Design review of a nanobody against a HEAT repeat protein

The target is a HEAT repeat domain-containing protein from Streptomycetaceae.

Target sequence: MPWRCIEAAGEPGDPDTLRAALHWFGLRRRGPLERLTPLAAHPDPTVRRELVRAVQGWSTPGVADLLDGLAADPHPDVREAVADVRAL

Starting nanobody, numbered sequentially along the chain rather than by an antibody scheme: QVQLQESGGGLVQAGGSLRLSCVASGRSISTDIMVWFRQAPGKERKFVAAIEGSDTYYAESVKGRFTISRDNAKNTVHLQMNSLKPEDTAVYYCHSEDEEYDEGYWGKGTQVTVSS

The predicted pose of the binder on its target:
């Protein structure tokens, strides 16, 4: 699990490190949603966008609520990513 | 029990190339996520590149210039660094994530210095 990479990222978390960890969670189609949900508040929109892509297709409870919040994200790339994963 | 040792650092002029190696001992790293981080003086440790199996991921600042690869027969991960810039100057650390046992290990680092 690339979870230790997220912990190594610090606070609020280095964007490159977080995107790398989210990439691997997306490939595995599972991950610690409770630890990932706070990334919806990350200041870097590329991290929030990657969060949307990472949880695509997960059946974990809470993903729908997470995507609902990100559908209203102030950044258009994040909103577009939500629309893309929901069109599938 | 897993020990990681980086090598291949040094002084190089801007535009040059270096190849870093990270040799593991104690067990096979063939199923680990292997990661390179770097740390400039007075700065936080930052992600550079990662590999698991054939899947790779790069920091935006190094895409197209750096290539991560793995040689499972030698229990080794490499970082090929091309078109080096002064902002690449840092100590480079190798890191392994063992998915099966949920363990992580760090090397001691190797210094890369890029002069203008």
């Amino acid at each position: 699990m690339p979870w230790r990479c997220i912990e190594a990222a610090g606070e609020p978390g280095d964007p490159d490190t977080l995107r790398a960890a989210l990439h691997w969670f997306g490939l595995r189609r599972r991950g610690p949603l409770e630890r990932l949900t706070p990334l919806a508040a990350h200041p870097d929109p590329t991290v929030r966008r990657e969060l949307v892509r990472a949880v695509q297709g997960w059946s974990t409870p809470g993903v729908a609520d997470l995507l609902d919040g990100l559908a209203a994200d102030p950044h258009p790339d994040v909103r577009e990513a939500v629309a893309d994963v929901r069109a599938l | 029990q897993v020990q990681l040792q980086e090598s291949g650092g040094g002084l190089v002029q801007a535009g040059g190339s270096l190849r870093l190696s990270c040799v593991a001992s104690g067990r096979s790293i063939s199923t680990d996520i292997m990661v390179w981080f770097r740390q400039a003086p007075g700065k936080e440790r930052k992600f550079v590149a990662a590999i698991e199996g054939s899947d790779t991921y790069y920091a935006e600042s190094v895409k197209g210039r750096f290539t991560i690869s793995r040689d499972n027969a030698k229990n080794t991960v490499h970082l090929q660094m091309n078109s080096l810039k002064p902002e690449d100057t840092a100590v480079y650390y190798c890191h392994s994530e063992d998915e099966e046992y949920d363990e992580g290990y760090w090397g001691k680092g190797t210094q890369v210095t890029v002069s203008s």

Every structure and outcome here is a computed prediction, and none comes from a binding experiment.

The first variant, Y57→W + H95→T, has a predicted interface likely worse than that of its parent, the best design so far, which here is the starting nanobody. It enlarges an aromatic side chain in CDR2 and shortens a polar one in CDR3. Neither design is placed reliably on the target, so contacts cannot explain the difference.

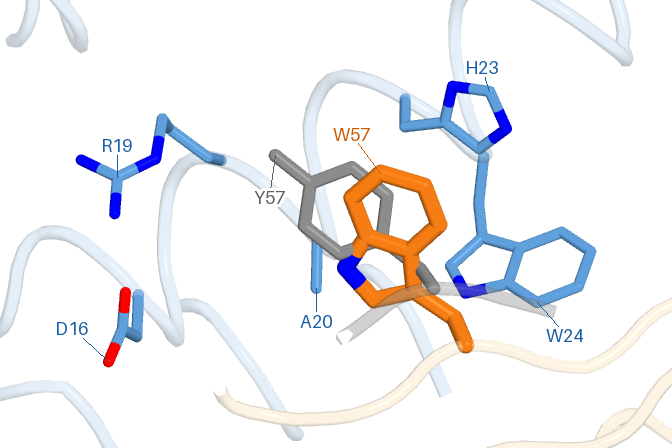
Binder change Y57→W is shown with the old side chain in gray, the new one in orange, and target D16, R19, A20, H23 and W24 in blue. The close-ups each come from a single predicted structure, whose polar contacts are dashed; the description keeps to bonds found in a majority of the models.

With Y57→W + E97→L, predicted affinity declines from the parent. The same tryptophan now accompanies the loss of a CDR3 acid, and the binding mode remains uncertain. W57 is common to both declines but is never tested alone.

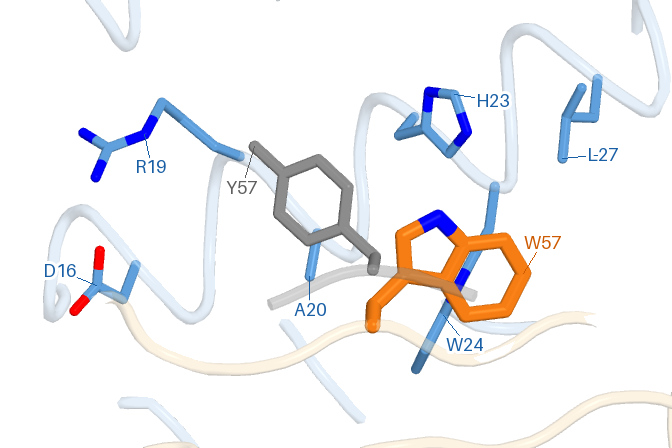
Binder change Y57→W is shown with target D16, R19, A20, H23, W24 and L27.

Per the model, binding after V35→N + A59→F moves downward. The changes make a CDR1 position polar and add a ring to CDR2, but yield no dependable pose to interpret. The starting design remains the parent.

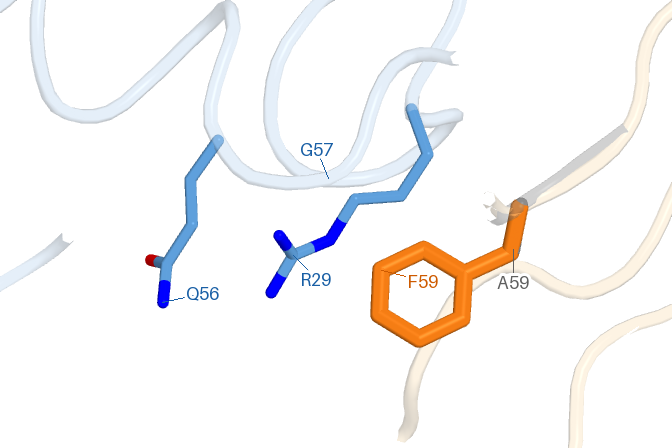
Binder change A59→F is shown near target R29, Q56 and G57, with the old binder laid onto the new pose.

The modelled interface for I33→T + E103→D is likely poorer than the parent's. Both side chains shrink, one in CDR1 and one in CDR3, and the nanobody's placement is again too uncertain to suggest a cause.

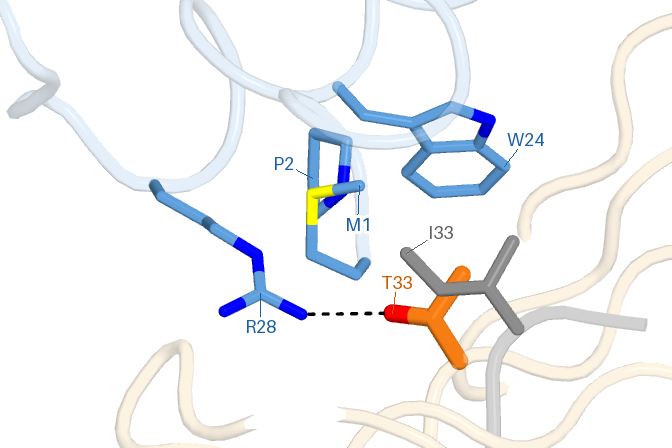
Binder change I33→T is shown with target M1, P2, W24 and R28.

For I33→F + A59→R, predicted affinity improves, and this variant becomes the parent. A defined pose emerges, in which binder F33 rests against target P2 and W24, while binder R59 forms salt bridges with target D14 and D16. A ring suits the nonpolar faces of proline and tryptophan, and arginine complements the neighboring acids. Either change or both could account for the gain.

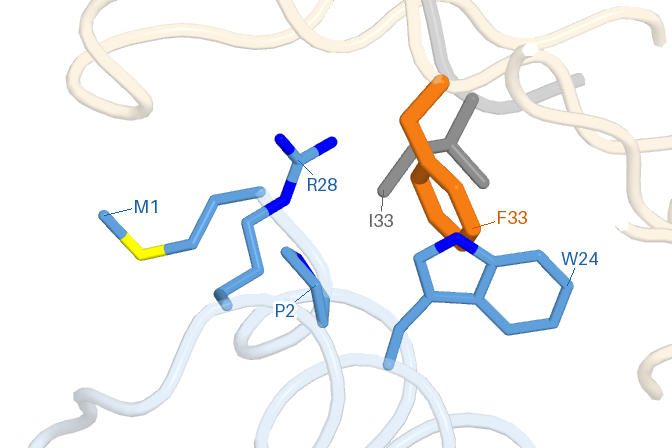
Binder change I33→F is shown with target M1, P2, W24 and R28.

After F33→T + R59→A, modelled binding moves sharply downward. The binder gives up both the ring against target P2 and W24 and the charge facing target D14 and D16. It no longer docks convincingly, which suggests that at least one of these contacts helps hold the pose.

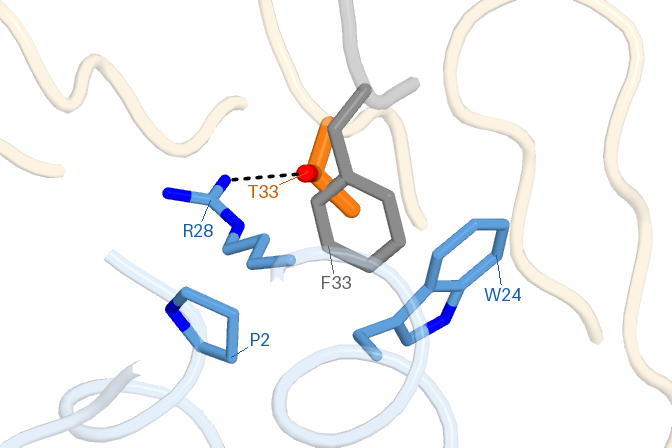
Binder change F33→T is shown with target P2, W24 and R28.

E103→S + G104→D gives a predicted interface likely worse than the parent's. Both original CDR3 residues only graze target R4. Binder S103 makes no lasting contact, while D104 lies against that arginine and forms a salt bridge. Elsewhere, binder D55 loses its hydrogen bond to target H23. That loss, or the loss of glycine's flexibility, may outweigh the new charge pair.

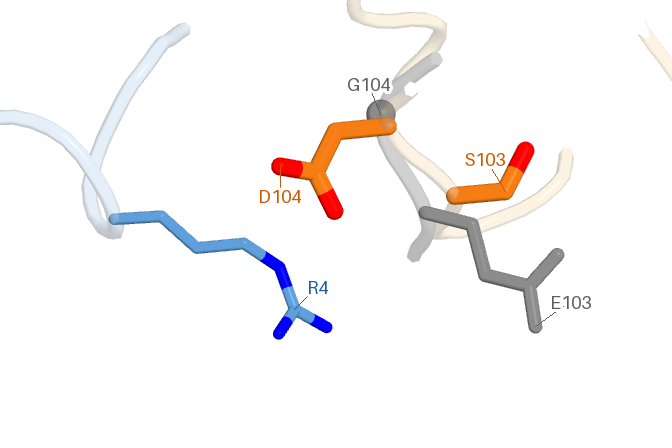
Binder changes E103→S + G104→D are shown with target R4.

With A50→Q + R59→K, predicted affinity stays about level, and the parent is kept. Binder A50 touches target W24, whereas Q50 contacts target A20 and hydrogen-bonds to its backbone. Binder K59 keeps the salt bridge to target D16 but not D14, and binder Y57 comes away from target W24. The gains and losses may roughly cancel.

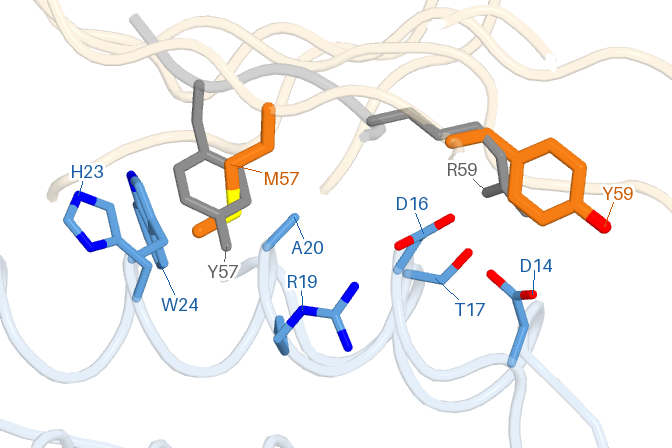
Binder changes Y57→M + R59→Y are shown with target D14, D16, R19, A20, H23 and W24.

Correction of order: the variant Y57→M + R59→Y comes just before the one above, from the same parent, and its predicted affinity declines steeply. In the parent, binder Y57 spreads over target R19, A20, H23 and W24, and binder R59 pairs with target D14 and D16. Methionine lacks the flat ring and tyrosine lacks the charge. The variant has no reliable pose, and the two losses cannot be separated.

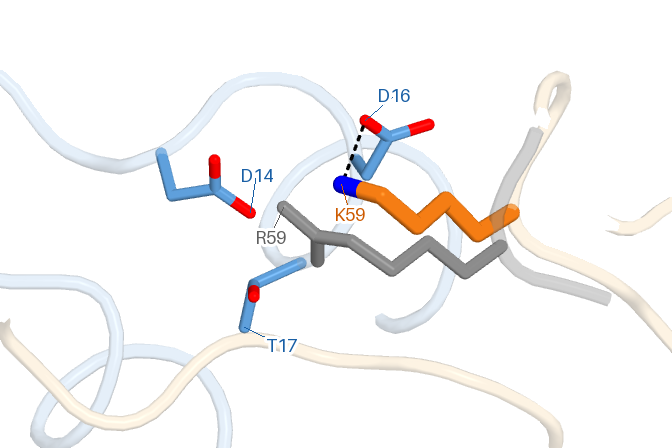
Binder change R59→K is shown with target D14, D16 and T17.

The computed interface for D55→H + Y101→F is likely on a par with the parent's, and neither change is kept. Binder H55 preserves the aspartate's hydrogen bond to target H23 and its contact with target W24, and also reaches target L27. A negative charge therefore seems optional here. Binder position 101 has no persistent contact with either ring.

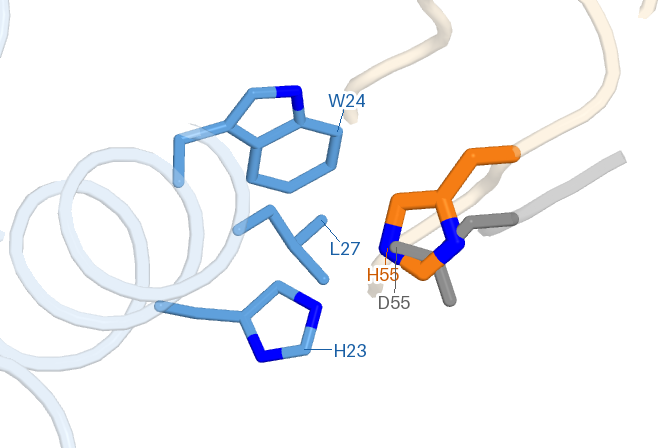
Binder change D55→H is shown with target H23, W24 and L27.

Y57→F + R59→A brings no real departure in predicted affinity, so the parent stands. Binder F57 covers target R19, A20, H23 and W24 as tyrosine does, suggesting that the ring matters more than the hydroxyl. Binder A59 still touches target D16 but forms no salt bridges, and binder F47 loses its backbone hydrogen bond to target T17. New contacts may compensate: binder K46 pairs with target D14, binder D55 leans on target H23, and binder E97 hydrogen-bonds to the backbone of target C5.

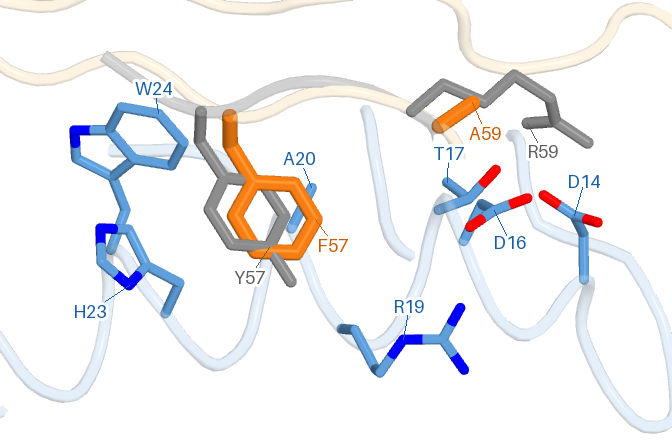
Binder changes Y57→F + R59→A are shown with target D14, D16, R19, A20, H23 and W24.

Per the model, binding after D32→N + F33→T moves neither up nor down, and the parent is retained. Binder position 32 has no stable contact before or after. Binder T33 loses the phenylalanine's contact with target P2, but stays on target W24 and adds a hydrogen bond to target R28. F33→T and R59→A are thus each tolerated in other pairings, though very costly together, so the two sites may back each other up.

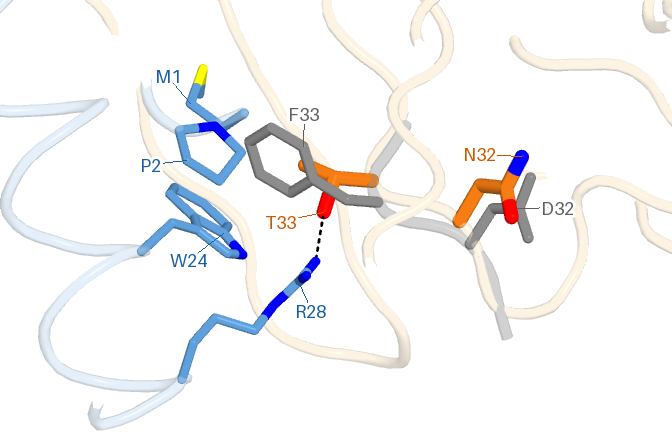
Binder changes D32→N + F33→T are shown with target M1, P2, W24 and R28.

The predicted interface for A50→F + Y101→L is likely better than the parent's, and both changes carry forward. Where binder A50 meets only target W24, F50 spans target A20, H23, W24 and L27. The pose shifts, taking binder E52 and Y57 off target W24 and breaking the hydrogen bond from binder D55 to target H23. Broader nonpolar coverage of this helix is a plausible benefit, although binder L101, still without a steady contact, could contribute indirectly.

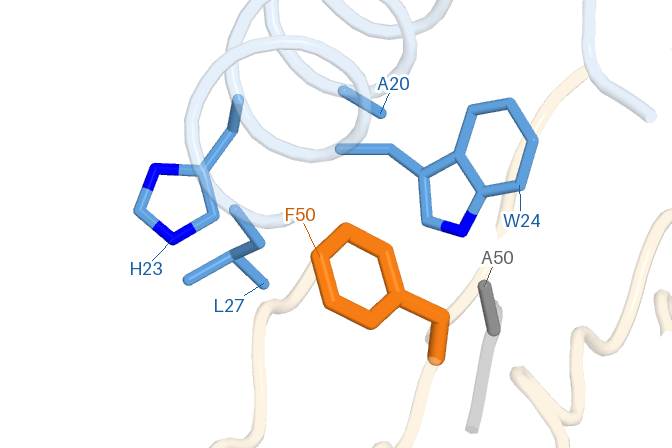
Binder change A50→F is shown with target A20, H23, W24 and L27.

With F33→L + D98→N, predicted affinity rises, making this the new parent. Binder F33, by now against target W24, L27 and R28, gives way to a leucine against target M1 and W24. Binder position 98 holds no regular contact in either form. The pose shifts again: binder F47 meets target D16, binder E52 returns to target W24, and binder E97 forms a salt bridge with target R4. The gain may come from this overall reseating.

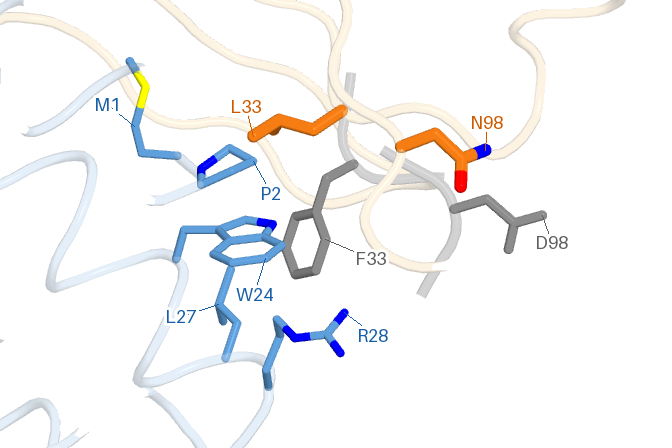
Binder changes F33→L + D98→N are shown with target M1, P2, W24, L27 and R28.

After L33→I + F50→A, modelled binding moves downward. Both binder positions keep target W24, but I33 loses target M1 and A50 loses target A20 and L27. Binder D55 also leaves target L27. Its hydrogen bond to target H23 returns, as does the contact of binder Y57 with target W24, but these apparently do not make up for the lost packing.

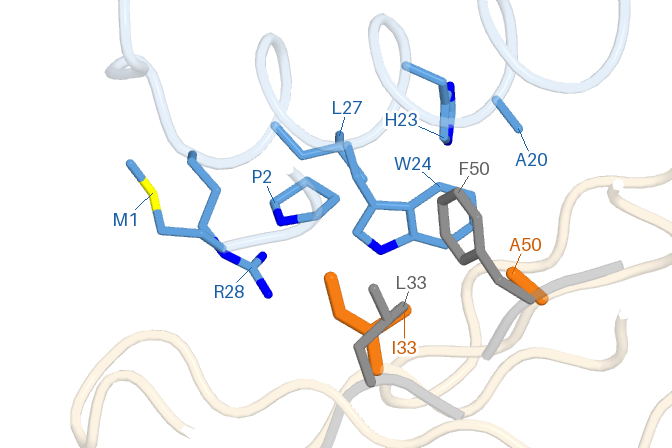
Binder changes L33→I + F50→A are shown with target M1, A20, H23, W24 and L27.

F50→A + D55→E gives a predicted interface likely better than the parent's, and both changes are adopted. Binder A50 again gives up target A20 and L27, and binder Y57 regains target W24. Where binder D55 touches only target L27, the longer E55 lies against target W24 and L27 while hydrogen-bonding to H23. The preceding variant shares F50→A, so the contrast points to glutamate's reach, the retained L33, or both.

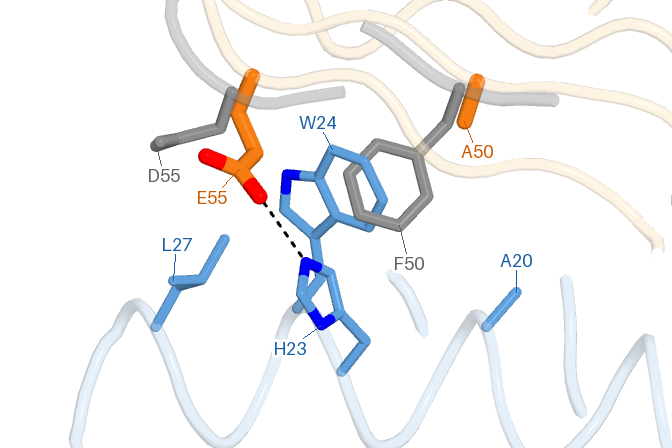
Binder changes F50→A + D55→E are shown with target A20, H23, W24 and L27.

For V35→E + E97→F, predicted affinity falls far below the parent's. Binder E97 forms a salt bridge with target R4 and a hydrogen bond to the backbone of target M1, whereas F97 merely rests on target M1 and P2. Binder V35 has no steady contact, and E35 only brushes target M1 and C5. Binder F47 also loses target D16, and binder E52 its hydrogen bond to target W24. Removing a paired acid and introducing an apparently unpaired one could both be costly.

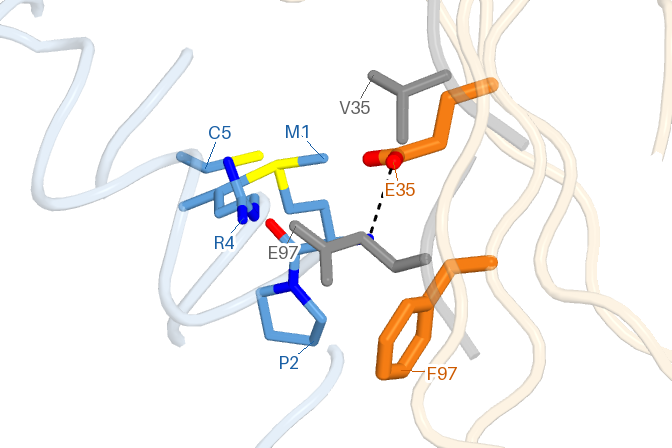
Binder changes V35→E + E97→F are shown with target M1, P2, R4 and C5.

The best design overall is the one produced by F50→A + D55→E, which differs from the start by I33→L + D55→E + A59→R + D98→N + Y101→L. It is predicted to bind far better than the starting nanobody, with moderate confidence in its interface.

Final sequence: QVQLQESGGGLVQAGGSLRLSCVASGRSISTDLMVWFRQAPGKERKFVAAIEGSETYYRESVKGRFTISRDNAKNTVHLQMNSLKPEDTAVYYCHSENEELDEGYWGKGTQVTVSS

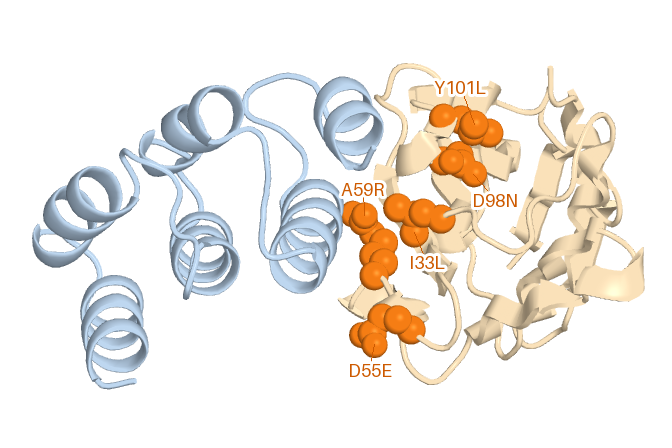
The whole final complex is shown with the target in pale blue, the binder in pale orange, and side chains that differ from the start as orange spheres.

The predictions favor a binder that covers the target helix around A20, H23, W24 and L27. On the binder, that means tyrosine or phenylalanine at 57, leucine at 33 in the final pose, and a polar side chain at 55, such as glutamate, long enough to reach both target H23 and L27. With that glutamate, alanine suffices at binder position 50. Binder E52 adds a hydrogen bond to target W24, while framework F37 sits on target C5 and framework F47 on target D16, T17 and A20.

Around this core, the predictions favor complementary charges: binder R59 facing target D14 and D16, binder E97 and D102 facing target R4, and binder E99 facing target R28 and R30. Binder positions 37, 47, 52, 99 and 102 are never varied, so their roles rest on modelled contacts alone. The combinations to avoid most are stripping the nonpolar side chain at 33 or the ring at 57 together with the charge at 59, and replacing the acid at 97 with a ring while adding an acid at 35. All changes come in pairs, so each single-position preference remains an inference.